# Nanobody design review: a Panagrellus redivivus nuclear receptor domain-containing protein

The surface this nanobody covers is mostly helical, with neighboring loops, and mixes nonpolar side chains with acidic and basic ones. It belongs to a nuclear receptor domain-containing protein from Panagrellus redivivus. All structures and outcomes here come from computation, with none measured by experiment.

Target sequence: MNKDTRTRCQKCRFQKCLDAGMKPELVHPKKSKKAGKENEPDQETLRLCHQLTKMISTAFNASFGNVVDEIKKGDTPALLDADFDELKRMATKFVSKFVEVGEEEREKLVDSSLRAFLAVIGAYVISQRDELATAHVFNQDPMTVADMNEVKDMLDFEHMTADTLAIVAAMTFTISTPKISTEAREAITKLHERFTTSYSFMSNDVQNSSGMPAIYSFANSMRKFY

Starting nanobody: QVQLVESGGGLVQAGGTLKLSCAASGSLSDMFFVAWYRQAPGKQRELVASIVLDDIAYYADSVKGRFTISKDNAENTLYLRMNSLKPEDTAVYYCKARIGEWDPSDDYWGQGTQVTVSS

This is the structural model for those sequences.
């Protein structure tokens, strides 16, 4: 008798809802009677994470194109030809869609984290097509190919969906910096928590020893150069 | 399409209190971002306070501790309670909402309500 291979993974259900355009709160999760119920998200958390993921994916595609789809089709994403000033303008528009802490505060977040954002994008790109490591955008100060290769091993970039890449890339802009006000840092910290939760619904972090803590450590190390 | 209508503005003496309301024609729980902005004569529109994802609030330094933003999803209304008003708070106050996808316009604005604080 064949075993039933139906997925019971919360993360697989979440990604299927995103793929089908269904809201996760409308899908009944498997019942659990164990004391470990605190690990299951409530419906409000699922709604907020779904809302965030859809907004971030839409904003990412509007600013940079659908990088995952372009790479899968054998195309070269236009952002790979951007110079640093152009990339900064694109990233500023992207961040303005989900960070509303004042224009000056947003610019400080972009300035402090743009290198980490680019390294995340580059890690995905070279995981798919390593010949693209020579692209213009990756060969400008301060970014290096070595930085992208370091990041590439921190998550399962090879198998990322467009939604997951957008979330991971956006998270780099939610890492707090002392250069912004206390009120802005409080708001950014809460937003970062929402991104982390959304990512946890999409990832196989249990199987990746580096995980998001490594990305955060890398992003903070890049701030020394900026 | 979302329609936003502000109310509750008016003339008040310094130190006074006002509560602004913004009635939305769409569900506020479906909106990623809701905010109050203001524009004084001859100045650019500036962010006053915002709510992201129902509970991530931000306040501009000039209003922190005096103003409180809130939203009521059941009443489909965004609020701004303004205490200890100063003449510098005189402006037209605008409600803003942002819906993330399927709408060619991401940002919806109300028409504004005047707040005038006399010394």
């Amino acid at each position: 008798m064949n075993k039933d291979t139906r997925t019971r993974c919360q993360k697989c259900r979440f990604q299927k809802c995103l793929d089908a355009g269904m809201k996760p709160e409308l899908v009944h999760p498997k019942k659990s009677k164990k004391a470990g119920k605190e690990n299951e998200p409530d419906q409000e958390t699922l709604r907020l994470c779904h809302q965030l993921t859809k907004m971030i994916s839409t904003a990412f595609n509007a600013s940079f194109g659908n990088v995952v789809d372009e790479i899968k089709k054998g195309d070269t994403p236009a952002l790979l030809d951007a110079d640093f000033d152009e990339l900064k303008r694109m990233a500023t528009k992207f961040v303005s869609k989900f960070v509303e802490v004042g224009e000056e505060e947003r610019e400080k977040l972009v300035d402090s984290s743009l290198r980490a954002f680019l390294a995340v994008i580059g890690a995905y790109v070279i995981s798919q097509r390593d010949e693209l490591a020579t692209a213009h955008v990756f060969n400008q100060d301060p970014m290096t190919v070595a930085d992208m290769n370091e990041v590439k091993d921190m998550l399962d970039f090879e198998h990322m969906t467009a939604d997951t890449l957008a979330i991971v890339a956006a998270m780099t802009f939610t890492i707090s910096t002392p250069k912004i006000s206390t009120e802005a840092r409080e708001a950014i910290t809460k937003l970062h928590e929402r991104f982390t939760t959304s990512y946890s619904f999409m990832s196989n972090d249990v199987q990746n020893s580096s995980g998001m803590p490594a990305i955060y450590s890398f992003a903070n190390s890049m701030r020394k150069f900026y | 399409q979302v329609q936003l209508v502000e109310s509750g503005g008016g003339l008040v003496q310094a130190g006074g209190t006002l509560k602004l309301s913004c009635a939305a024609s769409g569900s506020l729980s479906d909106m990623f971002f809701v905010a109050w902005y203001r524009q004084a004569p001859g100045k650019q529109r500036e962010l006053v306070a915002s709510i992201v994802l129902d509970d991530i609030a931000y306040y501009a330094d000039s209003v922190k501790g005096r103003f409180t933003i809130s939203k009521d999803n059941a009443e489909n209304t965004l609020y701004l309670r303004m205490n200890s008003l100063k003449p510098e708070d005189t402006a037209v106050y605008y409600c803003k909402a942002r819906i993330g996808e399927w709408d060619p316009s991401d940002d919806y604005w109300g028409q504004g309500t005047q707040v005038t604080v006399s010394s």

Residues are numbered sequentially along each chain, without an antibody numbering scheme. Each trial is built on and compared with the template, the best design so far.

## 1. Y59T

Y59T, in CDR2, is computed to be strongly favorable and becomes the template. The binder's Tyr59 packs against target Glu183, whereas threonine only grazes it. A bulky ring may be poorly suited to this acidic edge of the site, but the reduced contact does not by itself explain so large a gain.

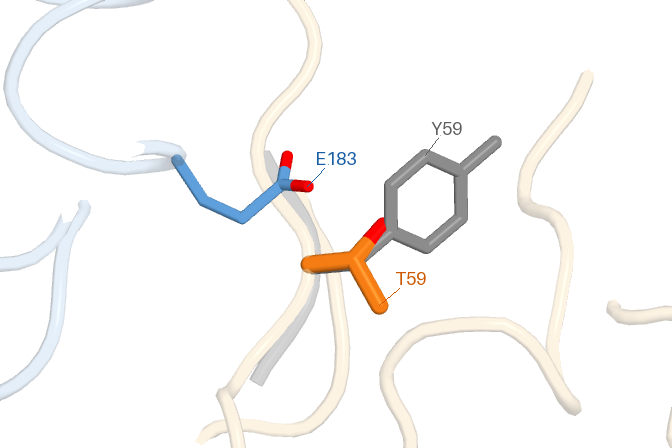
Y59T beside target Glu183, with the old side chain gray, the new one orange and target residues blue. Here and below, any dashes link polar atoms that lie close in one sampled model; the discussion ignores those that don't recur across predictions.

## 2. F32S

The CDR1 substitution F32S is computed to be strongly unfavorable, so the template stays. Binder Phe32 rests on a nonpolar patch formed by target Leu52, Met55 and Phe98, while serine makes only slight contact with Gln51 and Met55. Hydrogen bonds also disappear between the binder's Met31 backbone and target Gln51, and between binder Arg98 and the target's Ser96 backbone. The ring probably both fills the patch and steadies the loops around it.

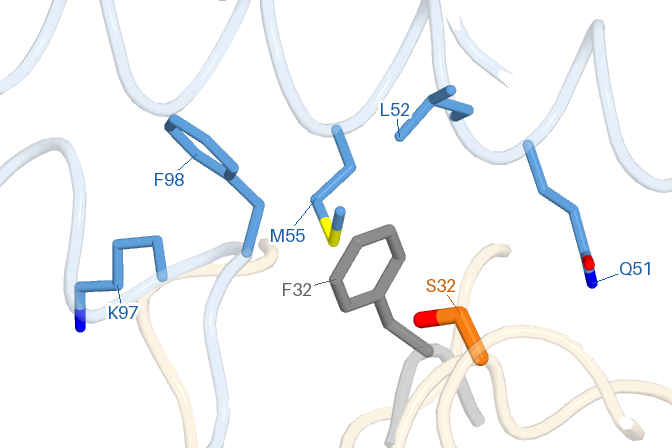
F32S with target Gln51, Leu52, Met55, Lys97 and Phe98.

## 3. S50T

For S50T in CDR2, the computed effect is strongly unfavorable, and it is dropped. Binder Ser50 packs against target Glu100 and hydrogen bonds to its backbone. Threonine keeps the packing but loses the bond. Since both carry a hydroxyl, the extra methyl group may prevent it from pointing the right way.

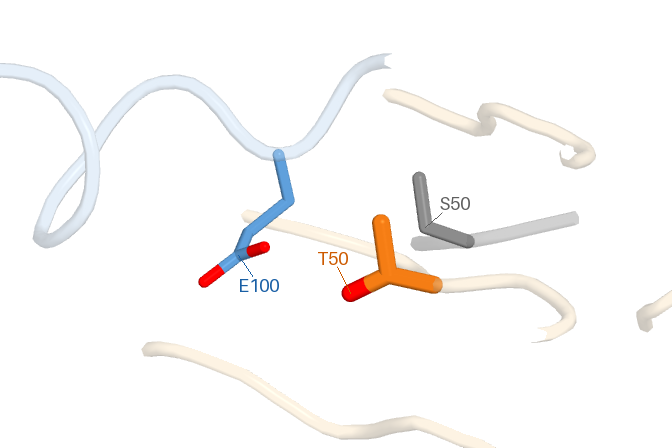
S50T next to target Glu100.

## 4. M31Q

M31Q, in CDR1, is computed to be unfavorable and is not kept. Binder Met31 hydrogen bonds through its backbone to target Gln51, but glutamine has no stable contact and the pose shifts. The backbone bonds from binder Ser29 and Asp30 to target Arg47 and Gln51 go too, as does binder Phe32's packing on target Leu52. Methionine may support the loop shape that presents these groups.

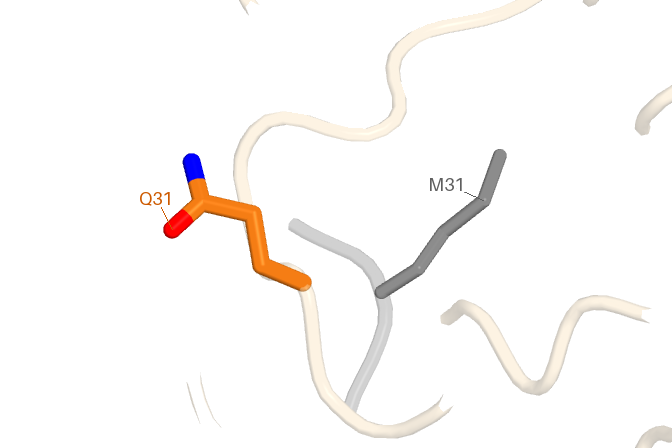
M31Q, with the old binder overlaid on the new pose and no target residue close enough to draw.

## 5. S105E

Computation finds S105E, in CDR3, favorable, and it joins Y59T in the template. Neither serine nor glutamate holds a steady contact with the target in this comparison, so the contacts leave the gain unexplained.

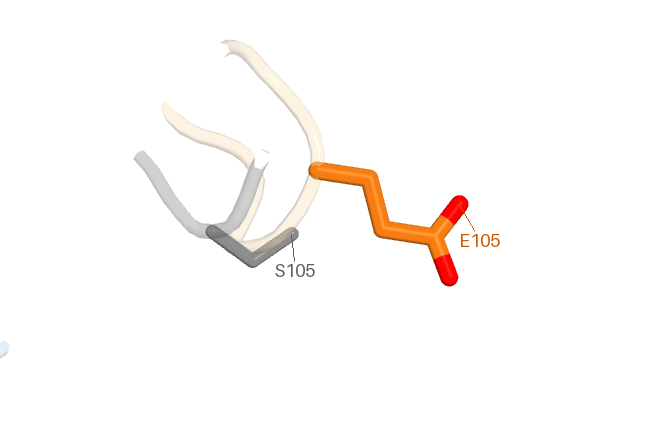
S105E, with the old binder overlaid on the new pose and no target residue near enough to show.

## 6. D54Y+R98Q

Together, D54Y+R98Q are computed to be strongly unfavorable, and neither is retained. In the template's CDR2, Asp54 forms a salt bridge with target Arg47 and packs on Leu48, though it lies near the like-charged Glu44. In CDR3, Arg98 packs on target Met55 and Lys97, despite the lysine's positive charge, and hydrogen bonds to the backbone of Ser96 and Lys97.

The variant cannot be placed reliably on the target. Tyrosine cannot form the salt bridge and glutamine has less reach than arginine, so either substitution, or both, could be responsible.

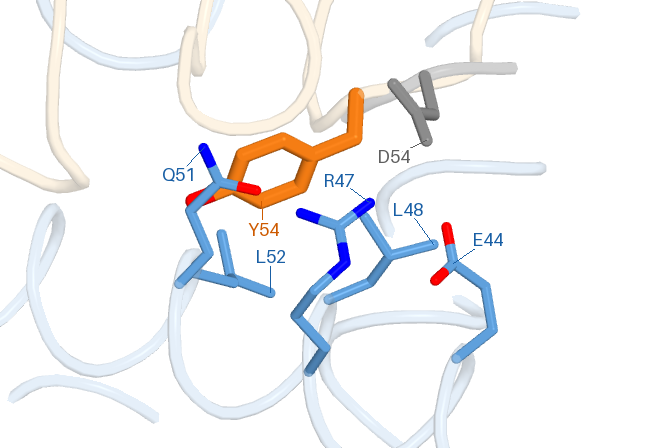
D54Y, with the variant overlaid on the earlier pose, among target Glu44, Arg47, Leu48, Gln51 and Leu52.

## 7. F32V

F32V is computed to be unfavorable, leaving the template unchanged. Valine packs on target Gln51 and Met55 but misses Leu52 and Phe98, which the binder's phenylalanine reaches. The same neighboring hydrogen bonds are lost as with serine, along with binder Leu53's packing on target Gln51. The penalty is smaller than for serine, suggesting that nonpolar character helps but that this patch also needs the size of the ring.

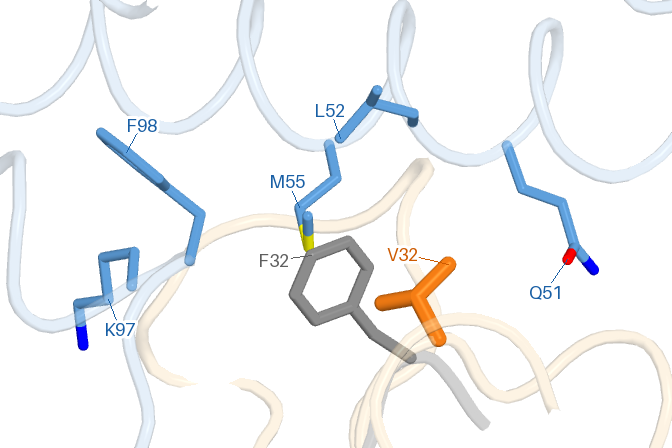
F32V with target Gln51, Leu52, Met55, Lys97 and Phe98.

## 8. D55W

A strongly unfavorable effect is computed for D55W in CDR2, which is discarded. Binder Asp55 forms a salt bridge with target Arg194, and with tryptophan no dependable pose emerges. Losing the charge partner, adding a large ring, or both could account for this.

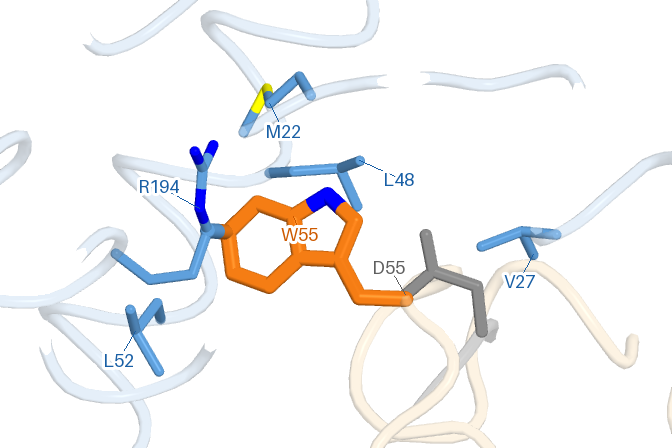
D55W with nearby target residues including Leu48, Leu52 and Arg194.

## 9. K96M

K96M, at the base of CDR3, is computed to be strongly unfavorable and is set aside. Binder Lys96 makes a salt bridge with target Glu100, while methionine, similar in length but uncharged, makes no lasting contact. Binder Ser50 also stops packing on that glutamate, and binder Lys64 loses its salt bridge to target Glu183.

New packing of binder Pro104 on target Met55, and relief of the like-charge pairing of binder Arg98 with target Lys97, do not compensate. The positive charge at this position appears to be what matters.

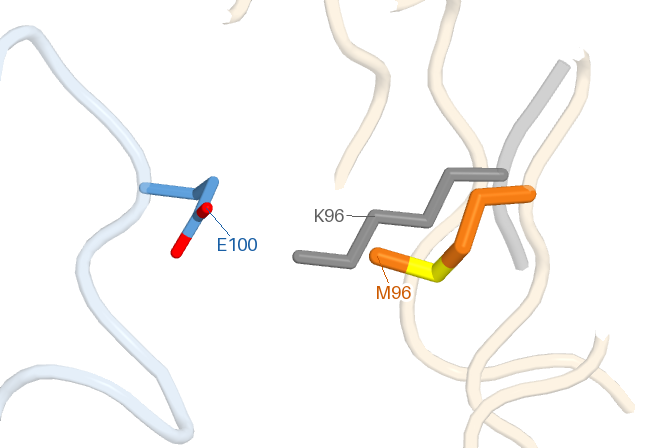
K96M beside target Glu100.

## 10. Y58H

The computed outcome of Y58H in CDR2 is strongly unfavorable, so tyrosine stays. Binder Tyr58 packs on target Val101, Glu183 and Ala184 and hydrogen bonds to target Glu105. With histidine, the binder's placement becomes uncertain. The smaller, more polar ring probably cannot supply both the packing and the reach of tyrosine's hydroxyl.

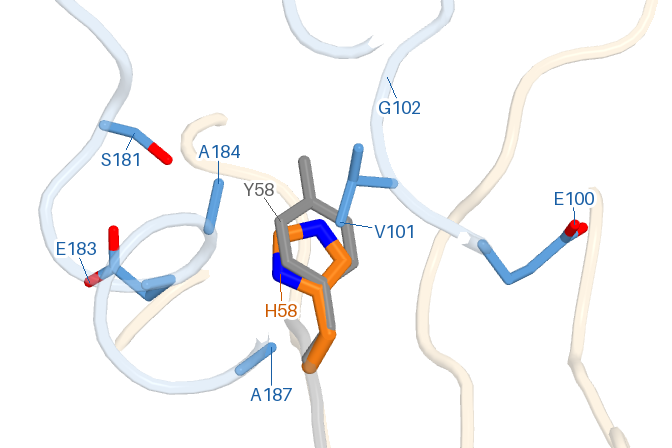
Y58H, with the variant overlaid on the earlier pose, near target residues including Val101, Gly102, Glu183 and Ala184.

## 11. S29D+D30N

In CDR1, S29D+D30N is computed to be unfavorable and is not carried forward. Binder Ser29 and Asp30 hydrogen bond through their backbones to target Arg47 and Gln51, respectively. Afterward, Asp29 has no stable contact and Asn30 only brushes those residues. Binder Met31 loses its backbone bond too, and Phe32 trades target Leu52 and Phe98 for Gln51, while binder Phe33 picks up target Phe98. The loop seems to sit differently, though the effect cannot be assigned to either substitution.

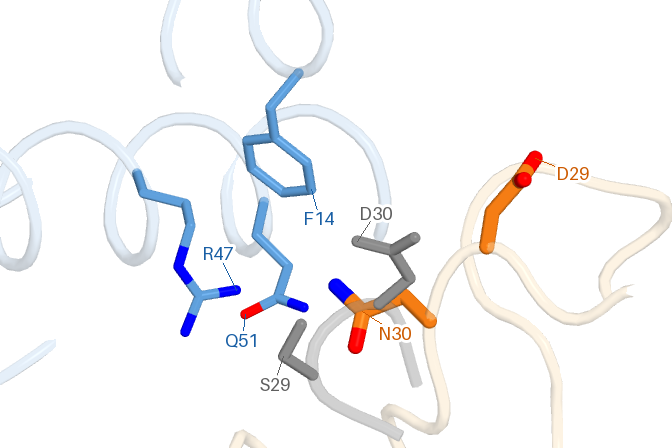
S29D+D30N with target Phe14, Arg47 and Gln51.

## 12. I56F

I56F, in CDR2, is computed to be strongly unfavorable, and the template stands. Binder Ile56 packs against Ala187, Lys190 and Leu191 on a target helix. The phenylalanine variant gives no trustworthy pose. Both residues are nonpolar, so the likely problem is shape, with a long, flat ring fitting poorly where a compact, branched side chain sits.

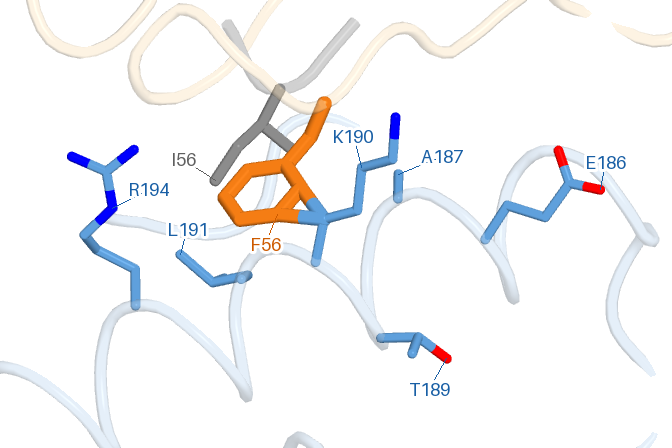
I56F with target residues including Ala187, Lys190, Leu191 and Arg194.

## 13. F33A+D54E

The pair F33A+D54E is computed to be favorable, and both enter the template. In CDR1, Phe33 packs on target Glu100, a contact alanine gives up. In CDR2, Glu54 keeps aspartate's salt bridge to target Arg47 and its packing on Leu48, but no longer has a close like-charge encounter with Glu44.

CDR3 also gains contacts: binder Arg98 forms a salt bridge with target Glu100, binder Glu101 makes a backbone hydrogen bond to target Thr58, and binder Pro104 packs on target Ala62. Removing the ring may open room for the arginine, and the longer acid may ease repulsion, but neither substitution is tested alone.

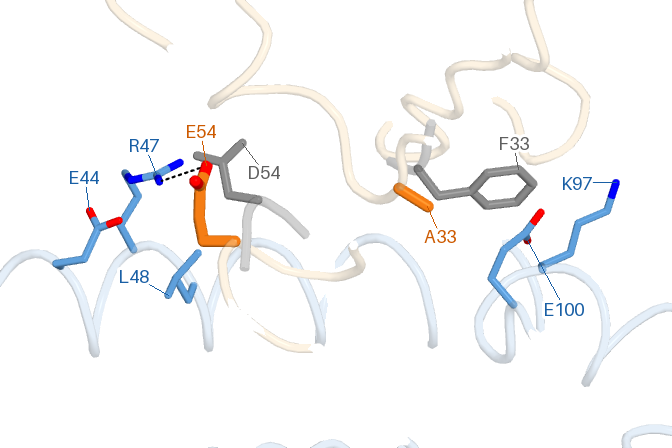
F33A+D54E with target Glu44, Arg47, Leu48, Lys97 and Glu100.

## 14. W102D

W102D, in CDR3, is computed to be roughly neutral and is not adopted. Binder Trp102 only skims target Thr58, and aspartate makes no steady contact. Binder Pro104 loses its packing on target Ala62 and Lys97 with little apparent cost. Tolerance of so different a side chain suggests that the tryptophan contributes little to the interface.

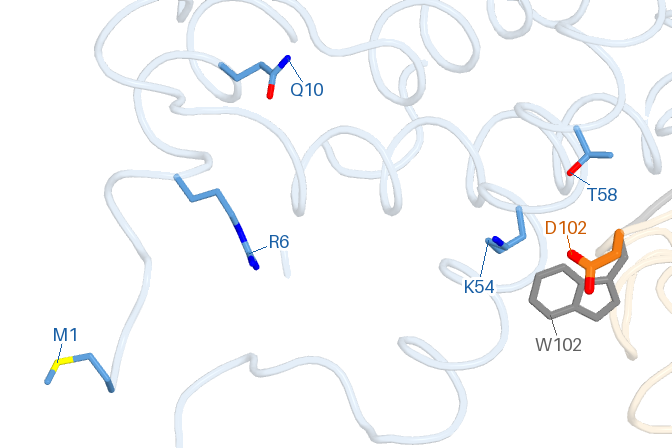
W102D with target residues including Lys54 and Thr58.

## 15. F32K+R98S

F32K+R98S comes out strongly unfavorable in the computation, and the template is kept. Of the binder phenylalanine's partners, target Leu52, Met55 and Phe98, lysine retains only Met55. Serine loses all of binder Arg98's contacts, including the backbone hydrogen bonds to target Ser96 and Lys97 and the salt bridge to Glu100.

The backbone bonds of binder Ser29, Asp30 and Met31 also vanish, while binder Leu53 gains packing on target Met55. Earlier trials make the loss of the phenylalanine a plausible cause, but the arginine's share is unknown.

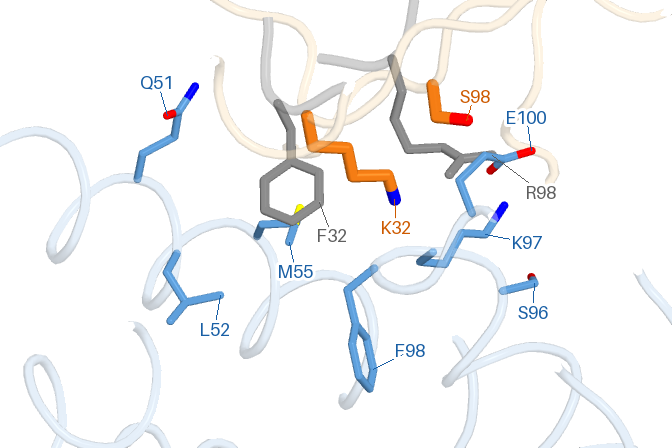
F32K+R98S with target residues including Leu52, Met55, Ser96, Lys97, Phe98 and Glu100.

## 16. E101R

For E101R in CDR3, essentially no change is computed, so glutamate remains. Both binder residues make the same backbone hydrogen bond to target Thr58. That contact does not use the side chain, which probably explains why reversing the charge is tolerated.

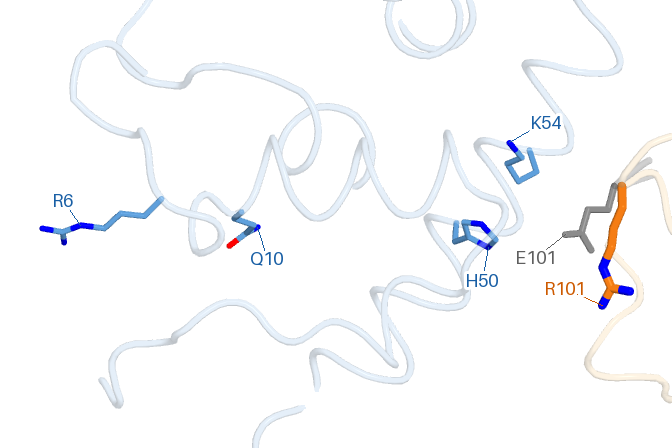
E101R with target Arg6, Gln10, His50 and Lys54.

## The resulting design

The best design is the template from trial 13, carrying F33A+D54E+Y59T+S105E. It is computed to be far more favorable than the start, and its interface is predicted with confidence. In this model, binder Glu105 forms salt bridges with target Lys93 and Lys97, contacts not evident when it was introduced.

Final nanobody: QVQLVESGGGLVQAGGTLKLSCAASGSLSDMFAVAWYRQAPGKQRELVASIVLEDIAYTADSVKGRFTISKDNAENTLYLRMNSLKPEDTAVYYCKARIGEWDPEDDYWGQGTQVTVSS

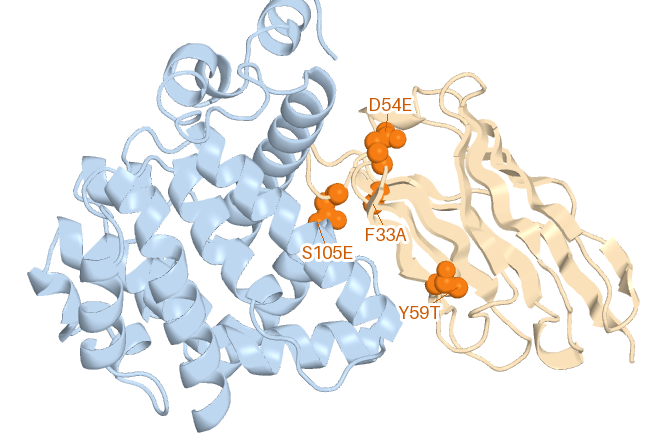
The final complex, with the target pale blue, the binder pale orange and side chains that differ from the start as orange spheres.

## What the predictions favor

The predictions favor nonpolar side chains of matched shape: a large aromatic at binder position 32 for target Leu52, Met55 and Phe98, and a compact, branched one at 56 for target Ala187, Lys190 and Leu191. Tyrosine at binder position 58 supplies both packing and hydrogen bonding. Keeping binder Ser29, Asp30 and Met31 preserves the backbone bonds to target Arg47 and Gln51.

Among polar contacts, target Glu100 is best served by binder Lys96 and the small hydroxyl side chain of Ser50. Binder Arg98 also engages it, although that position is only changed in pairs. Acids at binder positions 54 and 55 meet target Arg47 and Arg194. Binder Thr59 and Glu105 are each favored individually, and Ala33 with Glu54 as a pair, while positions 101 and 102 tolerate the changes tried.

The changes to avoid, by these predictions, are shrinking binder Phe32 or Tyr58, adding bulk at 50, 55 or 56, removing the charge at 96, and disturbing the CDR1 backbone contacts.